# Fitting a minibinder sheet to a helix of a PIN domain

The site on this target, a PIN domain-containing protein from Streptosporangiales, posed a problem of mixed chemistry. Along one helix, long, positively charged arginines alternated with alanines that offered little more than a methyl group, while the adjoining loops added both greasy and polar side chains. A binder had to cover this uneven surface and make up for the water it stripped from the charges.

Target sequence: MITGHVFDSTALLDLATGKTIYVRARLRASIAQHATIVIPATALARAWQLVPDHGRAVLERLPGMQVVHVDDLDDVIAQQTGLLVTTIPNLGMDAAQAAWSARWRRWPLITAEPDVYKSVPGVRVEQIP

The starting design was a 77-residue minibinder that faced the site with four strands and a loop.

Starting sequence: SLLAQLRRAIRRRRARILRAEAYDDGDDTFYDFQIEATARSARRLVRDVRRLPVKQAYLLRLIRPGHWFLVVVAPRQ

Predicted complex (target, then binder):
Amino acid sequence: MITGHVFDSTALLDLATGKTIYVRARLRASIAQHATIVIPATALARAWQLVPDHGRAVLERLPGMQVVHVDDLDDVIAQQTGLLVTTIPNLGMDAAQAAWSARWRRWPLITAEPDVYKSVPGVRVEQIP
Amino acid sequence: SLLAQLRRAIRRRRARILRAEAYDDGDDTFYDFQIEATARSARRLVRDVRRLPVKQAYLLRLIRPGHWFLVVVAPRQ
């Protein structure tokens, strides 16, 4: 069984800036365990929007890593994320895709902002300390 | 040495080392341990490790039950 974790934009920013070593440690653990890291495309876009210059190199490298899979925003995912936002109006598009990516896989969602997801049913959150 | 102290702390909590790696990055040394332990022992272990001369220590749950990734950051020797 292939297993993994989903990174939201806050996890990507933590990794890119080195704010903590937690997400970097999760990435290293995933490499050692041959587990997948899923990055939703909208979370990646949000991370690029907010990343400081010194973190850009990390975001450039991530999509090319063997353990990393970028979830596209196709028509099926767009419908699911849009419907989710209508039921939880303060949920951003990037968080909505991350929640959907984690929920349908039943994989933990790595985030610095666990409260964002508390109203989303079926999402297991792993908080960045 | 800090490595010896870390290994002793792991053994004291009845945790089994499955893999261990150390590497330098800038002014720090990173110690990565893959361990087998109960959740209680693993949480107590990270508290013990944080009392050592380290900058940071984190415990990450791995997919296999009872398996953990302990990451320790300390000043370069």

Every gain, loss or lack of change described here was a computed estimate, as was every structure, and nothing was measured. Each variant was made from the best design up to that point, called the reference, and compared with it.

## Strand contacts along the target helix

The first swap, Y23W, fell in binder strand 1, where Tyr23 lay against the target's Arg28 and hydrogen-bonded to it. The variant was predicted to bind about as well as the reference and was not kept. Tryptophan still rested on Arg28 but lacked the hydrogen bond. Elsewhere, binder Phe30 reached target Ile21, and binder Ile63 reached target Gln33 and Ala35, so the added packing may have offset the polar loss.

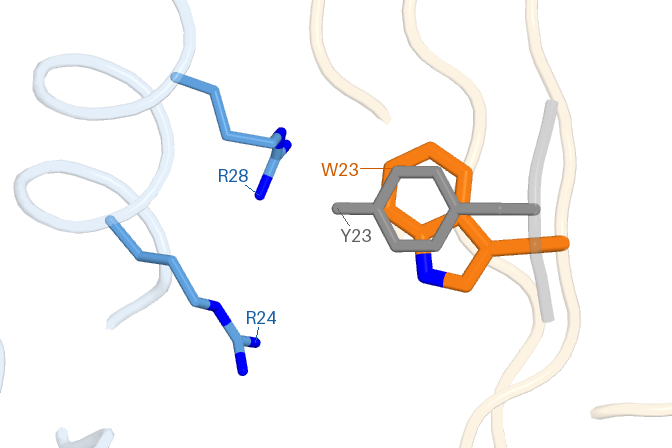
Y23W beside target Arg24 and Arg28, with the old side chain in gray, the new one in orange and the target's residues in blue. The close-ups each come from a single predicted structure, whose polar contacts are dashed; only those that persist from model to model count as bonds in the text.

In strand 3, R61M replaced an arginine whose backbone hydrogen-bonded to target Arg26. Predicted binding was essentially unchanged, and the reference stood. Methionine made the same bond, although binder Gln56 lost touch with target Ile21. A main-chain interaction can survive a change of side chain, which probably explained the tolerance.

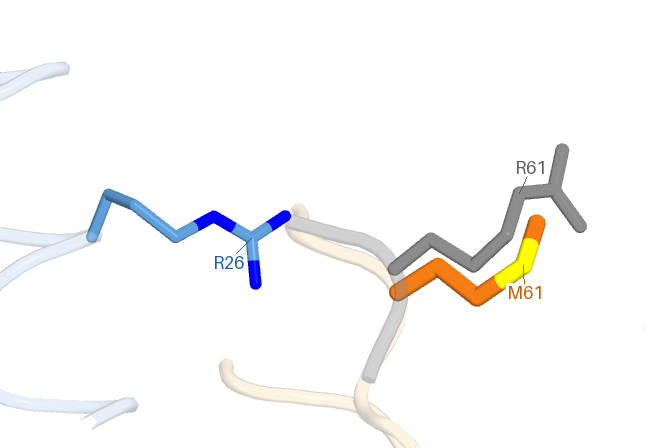
R61M, shown with target Arg26.

Binder Phe69, in strand 4, lay over target Arg28 and Ala29, and F69I exchanged its ring for a branched aliphatic group. This variant was predicted to bind much worse and was dropped. No reliable bound arrangement emerged, so its contacts could not be read. Isoleucine is shorter and branches close to the backbone, and it may have been unable to cover the same surface.

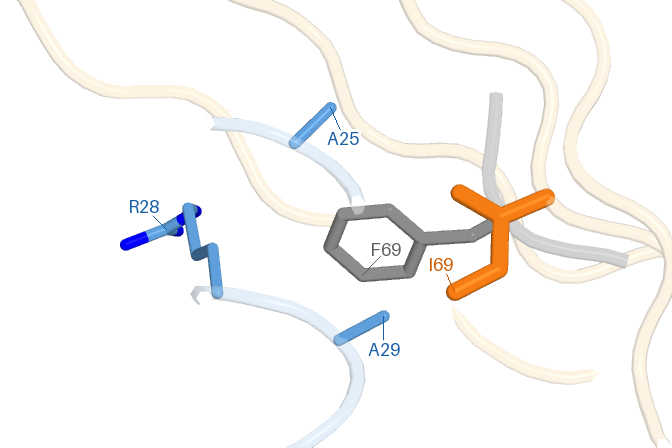
F69I, shown with target Ala25, Arg28 and Ala29.

D25P put proline in place of a strand 1 aspartate that formed a salt bridge with target Arg24. The prediction was for worse binding, so Asp25 stayed in the binder. The variant could not be placed on the target with confidence. Proline lacks both the negative charge and a backbone amide hydrogen, so either a lost ion pair or a disturbed strand could have been responsible.

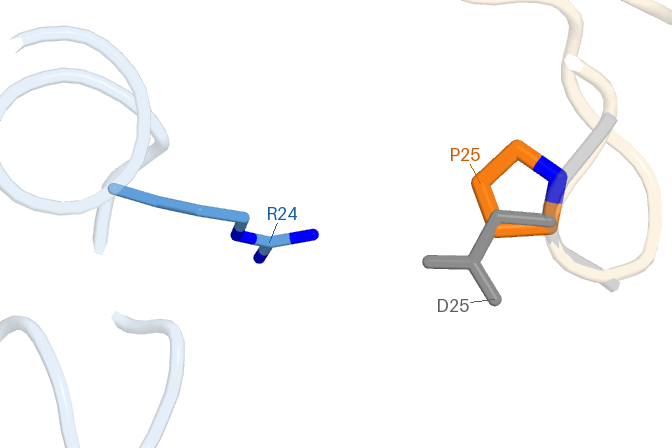
D25P, shown with target Arg24.

## The binder loop and the face of the sheet

In the loop after strand 3, L62M altered a leucine that rested against target Gln33. Predicted to bind better, this variant became the reference. Methionine kept the Gln33 contact, while the neighboring binder Ile63 gained a backbone hydrogen bond to Gln33 and packing against target Ile2 and Ala35. Binder Gln56 let go of target Ile21. The flexible, unbranched side chain may have allowed the loop to settle closer to the target.

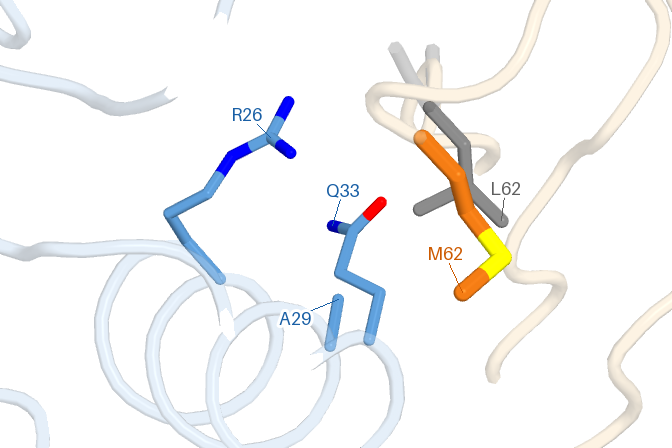
L62M, shown with target Arg26, Ala29 and Gln33.

Asp32 in binder strand 2 formed a salt bridge with target Arg28, and D32Q replaced it with a longer, neutral amide. The variant was predicted to bind much worse and was set aside. It gave no dependable model of the complex. Glutamine can hydrogen-bond to arginine but cannot balance its charge, which suggested that polarity alone was insufficient here.

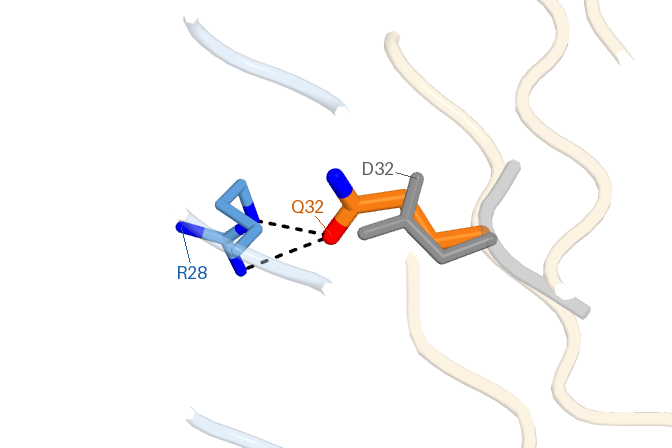
D32Q, shown with target Arg28.

F69L returned to the binder ring that covered target Arg28 and Ala29. Much worse binding was predicted, and phenylalanine remained. The bound position was again too uncertain to interpret. Leucine branches farther from the backbone than isoleucine, so the shared difficulty was more likely the loss of the ring's reach and flat face than the location of the branch.

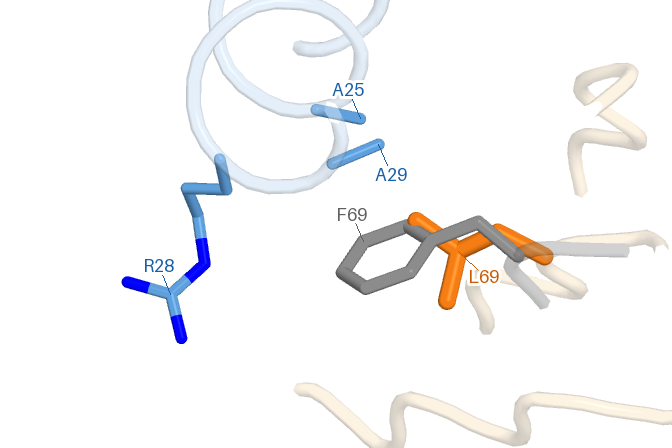
F69L, shown with target Ala25, Arg28 and Ala29.

Farther along strand 4, V73S placed a small polar residue where valine had touched target Ile21. This variant was predicted to bind much better and became the reference, carrying L62M with it. Serine still touched Ile21, and the new interactions appeared across the sheet. Binder Glu21 formed a salt bridge with target Arg28, binder Tyr23 hydrogen-bonded to target Arg24, and binder Asp32 added packing against Arg28. Meanwhile, binder Ile63 gave up target Ile2 and Ala35. Less bulk beside Ile21 may have let the sheet shift toward a better fit with the arginines.

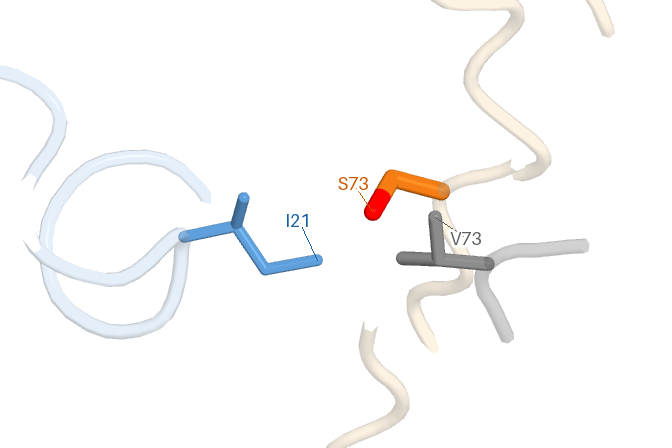
V73S, shown with target Ile21.

## The target's arginines and the patch around its Ile21

D32K reversed the charge of the binder aspartate that now both lay against target Arg28 and formed an ion pair with it. The variant was predicted to bind much worse and was discarded. No trustworthy complex was obtained, but lysine would be expected to repel the arginine. Together with the glutamine result, this pointed to a need for negative charge at position 32.

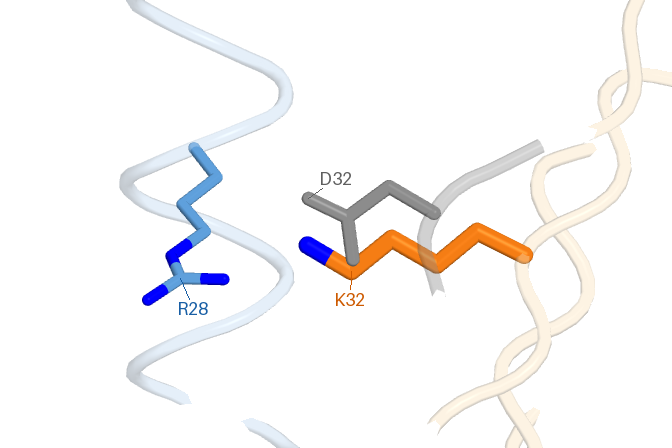
D32K, shown with target Arg28.

Y23V/Y58H changed two binder tyrosines together. Tyr23 had hydrogen-bonded to target Arg24 and Arg28 and leaned on the latter, while Tyr58 in strand 3 had covered target Thr20, Ile21, Tyr22 and Pro129. The pair was predicted to bind much worse, leaving the reference unchanged. Valine made no lasting contact with the target, whereas histidine kept all its predecessor's partners except Thr20. Target Arg28 also lost its salt bridge to binder Glu21 and its packing against binder Asp32. The losses clustered around the arginines, but the cost could not be assigned to either swap alone.

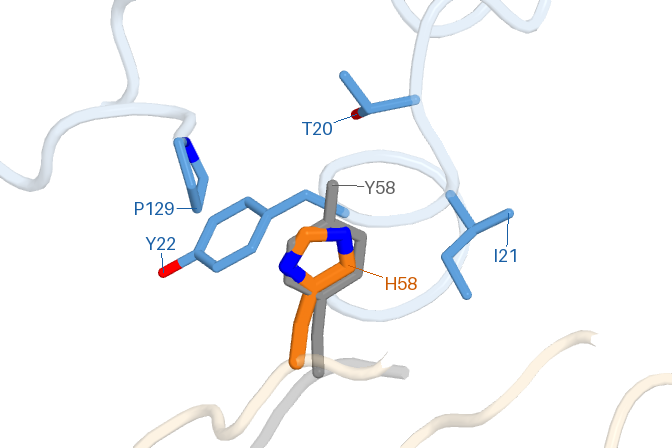
Y58H, shown with target Thr20, Ile21, Tyr22 and Pro129.

Binder Val71 in strand 4 sat against target Ile21 and Ala25, and V71W gave it the largest side chain available. The prediction was for much worse binding, and the swap was not retained. The variant had no well-defined position on the target. Because the sheet faced a small alanine at close range here, there was probably no room for an indole ring.

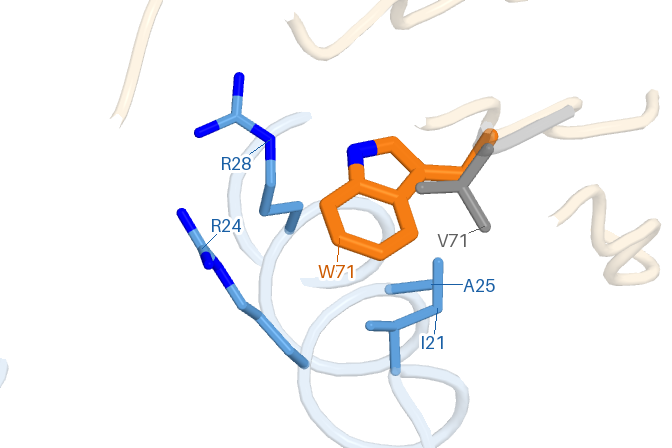
V71W, shown with target Ile21, Arg24, Ala25 and Arg28.

Y23F/F69Y removed a hydroxyl from one binder ring and added one to another. In the reference, Tyr23 hydrogen-bonded to target Arg24 and Arg28, and Phe69 spanned target Ala25, Arg28 and Ala29. This variant was predicted to bind worse and went no further. Binder Phe23 stayed against Arg28 without the hydrogen bonds, and binder Tyr69 kept Arg28 and Ala29 but not Ala25. Arg28 again lost the salt bridge from binder Glu21 and the packing from binder Asp32. A loosened polar network, an awkwardly placed new hydroxyl, or both could have accounted for the result.

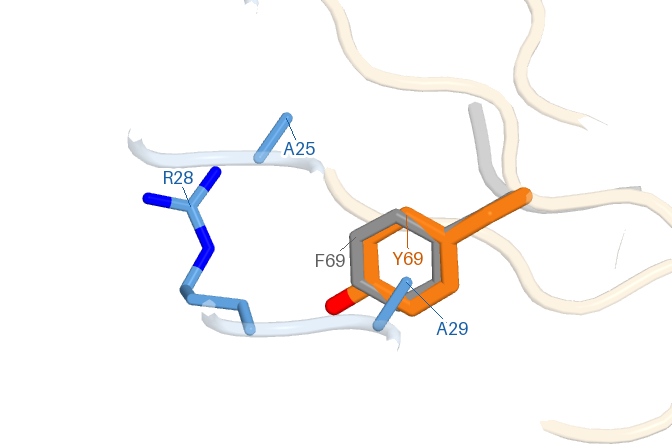
F69Y, shown with target Ala25, Arg28 and Ala29.

In strand 3, Q56K replaced a glutamine that by now touched target Thr20 and Ile21 and hydrogen-bonded to the backbone of Ile21. With lysine, the design was predicted to bind much worse, so glutamine stayed. Lysine retained only the packing against Ile21. Binder Ser73 lost its own contact with that residue, although binder Ile63 regained target Ala35. An amide can accept a hydrogen bond as well as donate one, and lysine, only a donor, probably could not anchor this loop in the same way.

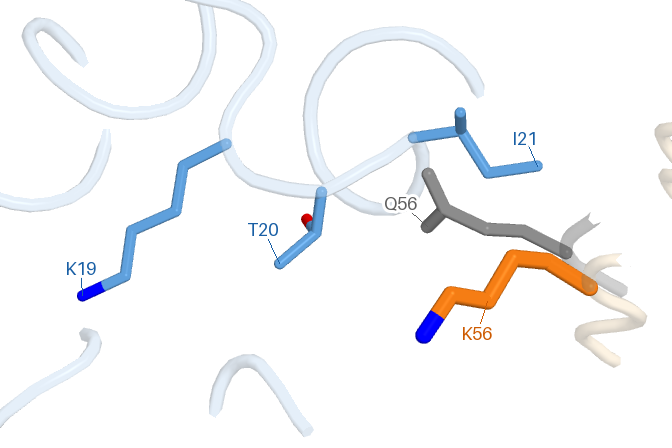
Q56K, shown with target Lys19, Thr20 and Ile21.

F69M substituted a flexible chain for the binder ring lying across target Ala25, Arg28 and Ala29. Worse binding was predicted, and the reference held. Methionine touched only Ala29, and binder Asp32 no longer packed against Arg28. Its length may have preserved a placement that isoleucine and leucine could not, while still covering less of the helix than phenylalanine.

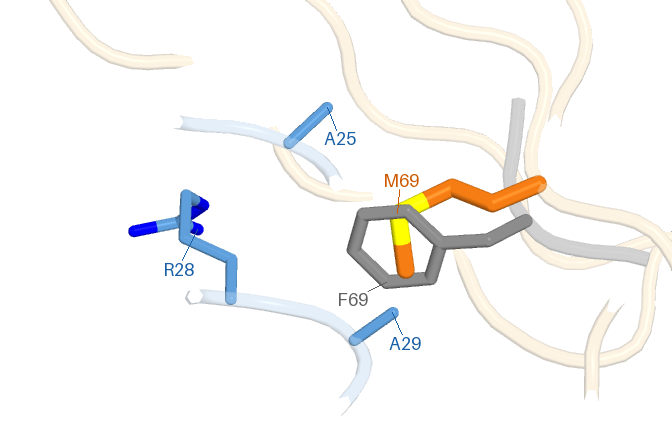
F69M, shown with target Ala25, Arg28 and Ala29.

Y58R introduced a positive charge where the binder's tyrosine met target Thr20, Ile21, Tyr22 and Pro129. The variant was predicted to bind worse and was not adopted. Arginine reached only Ile21 and Tyr22. Binder Phe30 also lost target Ile21, binder Asp32 lost its packing against target Arg28, and binder Arg61 lost its backbone bond to target Arg26. A ring seemed to suit this largely nonpolar patch better, and it may have steadied the rest of the sheet.

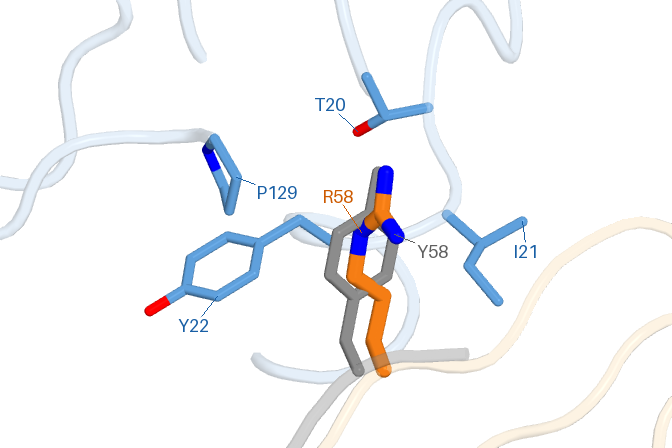
Y58R, shown with target Thr20, Ile21, Tyr22 and Pro129.

## Both faces of the binder sheet

L59A shortened a strand 3 leucine that had no persistent contact with the target. This variant was predicted to bind better and became the reference, adding to L62M and V73S. Alanine did not engage the target either, and the contacts did not explain the gain. Side chains alternate along a strand, so this one probably pointed away from the interface.

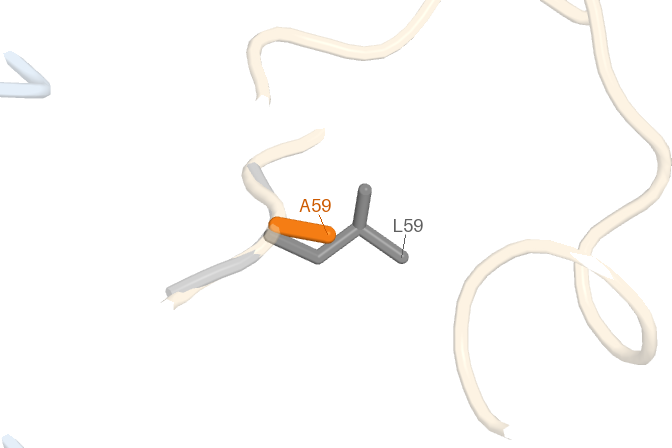
L59A, with no target residue close enough to be drawn.

D32E/V71A lengthened the binder acid paired with target Arg28 and trimmed the valine that sat against target Ile21 and Ala25. Better binding was predicted, and both swaps were kept. Glutamate preserved the salt bridge and also lay against Arg28, while alanine only grazed Ile21 and Ala25. Binder Phe30 lost its contact with Ile21. A longer acid may have reached the arginine more comfortably, and a smaller residue may have eased the sheet's approach, but neither swap was tested alone.

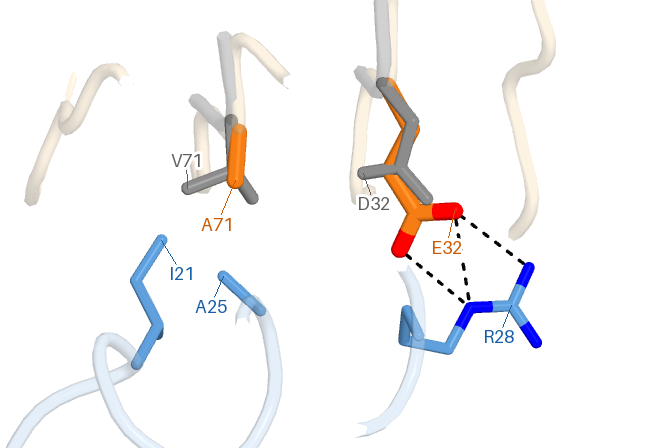
D32E/V71A, shown with target Ile21, Ala25 and Arg28.

## The whole interface

The best design overall carried D32E/L59A/L62M/V71A/V73S. It was predicted to bind much better than the start, and its interface was modelled with confidence.

Final sequence: SLLAQLRRAIRRRRARILRAEAYDDGDDTFYEFQIEATARSARRLVRDVRRLPVKQAYALRMIRPGHWFLAVSAPRQ

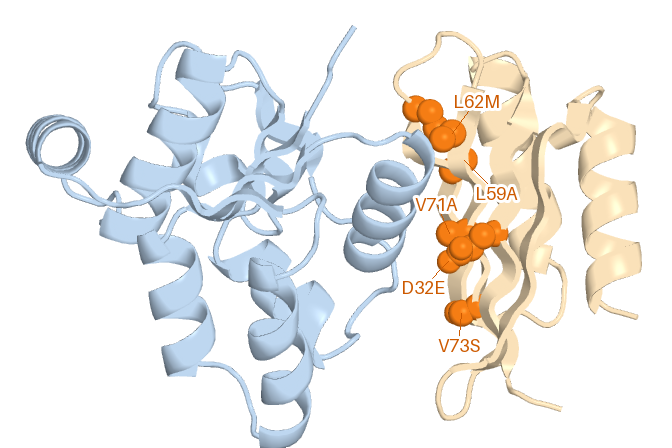
The whole final complex, with the target in pale blue, the binder in pale orange and the side chains that differ from the start as orange spheres.

The predictions favored a binder that met the target's Arg24 and Arg28 with acids and a hydrogen-bonding ring. Binder Asp25 paired with Arg24, binder Glu21 and an aspartate or glutamate at position 32 paired with Arg28, and binder Tyr23 linked the arginines. Along the target helix, phenylalanine was the best residue tried at binder position 69, and binder Leu60, never varied, covered target Tyr22, Ala25 and Arg26. Around target Ile21, the preferred binder residues were an amide at 56, tyrosine at 58 and small side chains at 71 and 73. In the binder loop, methionine at 62 was favored beside target Gln33, as was alanine at 59 away from the interface.

The predictions argued against a neutral or positive residue at binder position 32, proline at 25, aliphatic replacements at 69, great bulk at 71 and positive charges at 56 or 58. Removing the hydroxyl of binder Tyr23 also called for caution, although tryptophan was tolerated there in the starting design and the other replacements were tested only in pairs.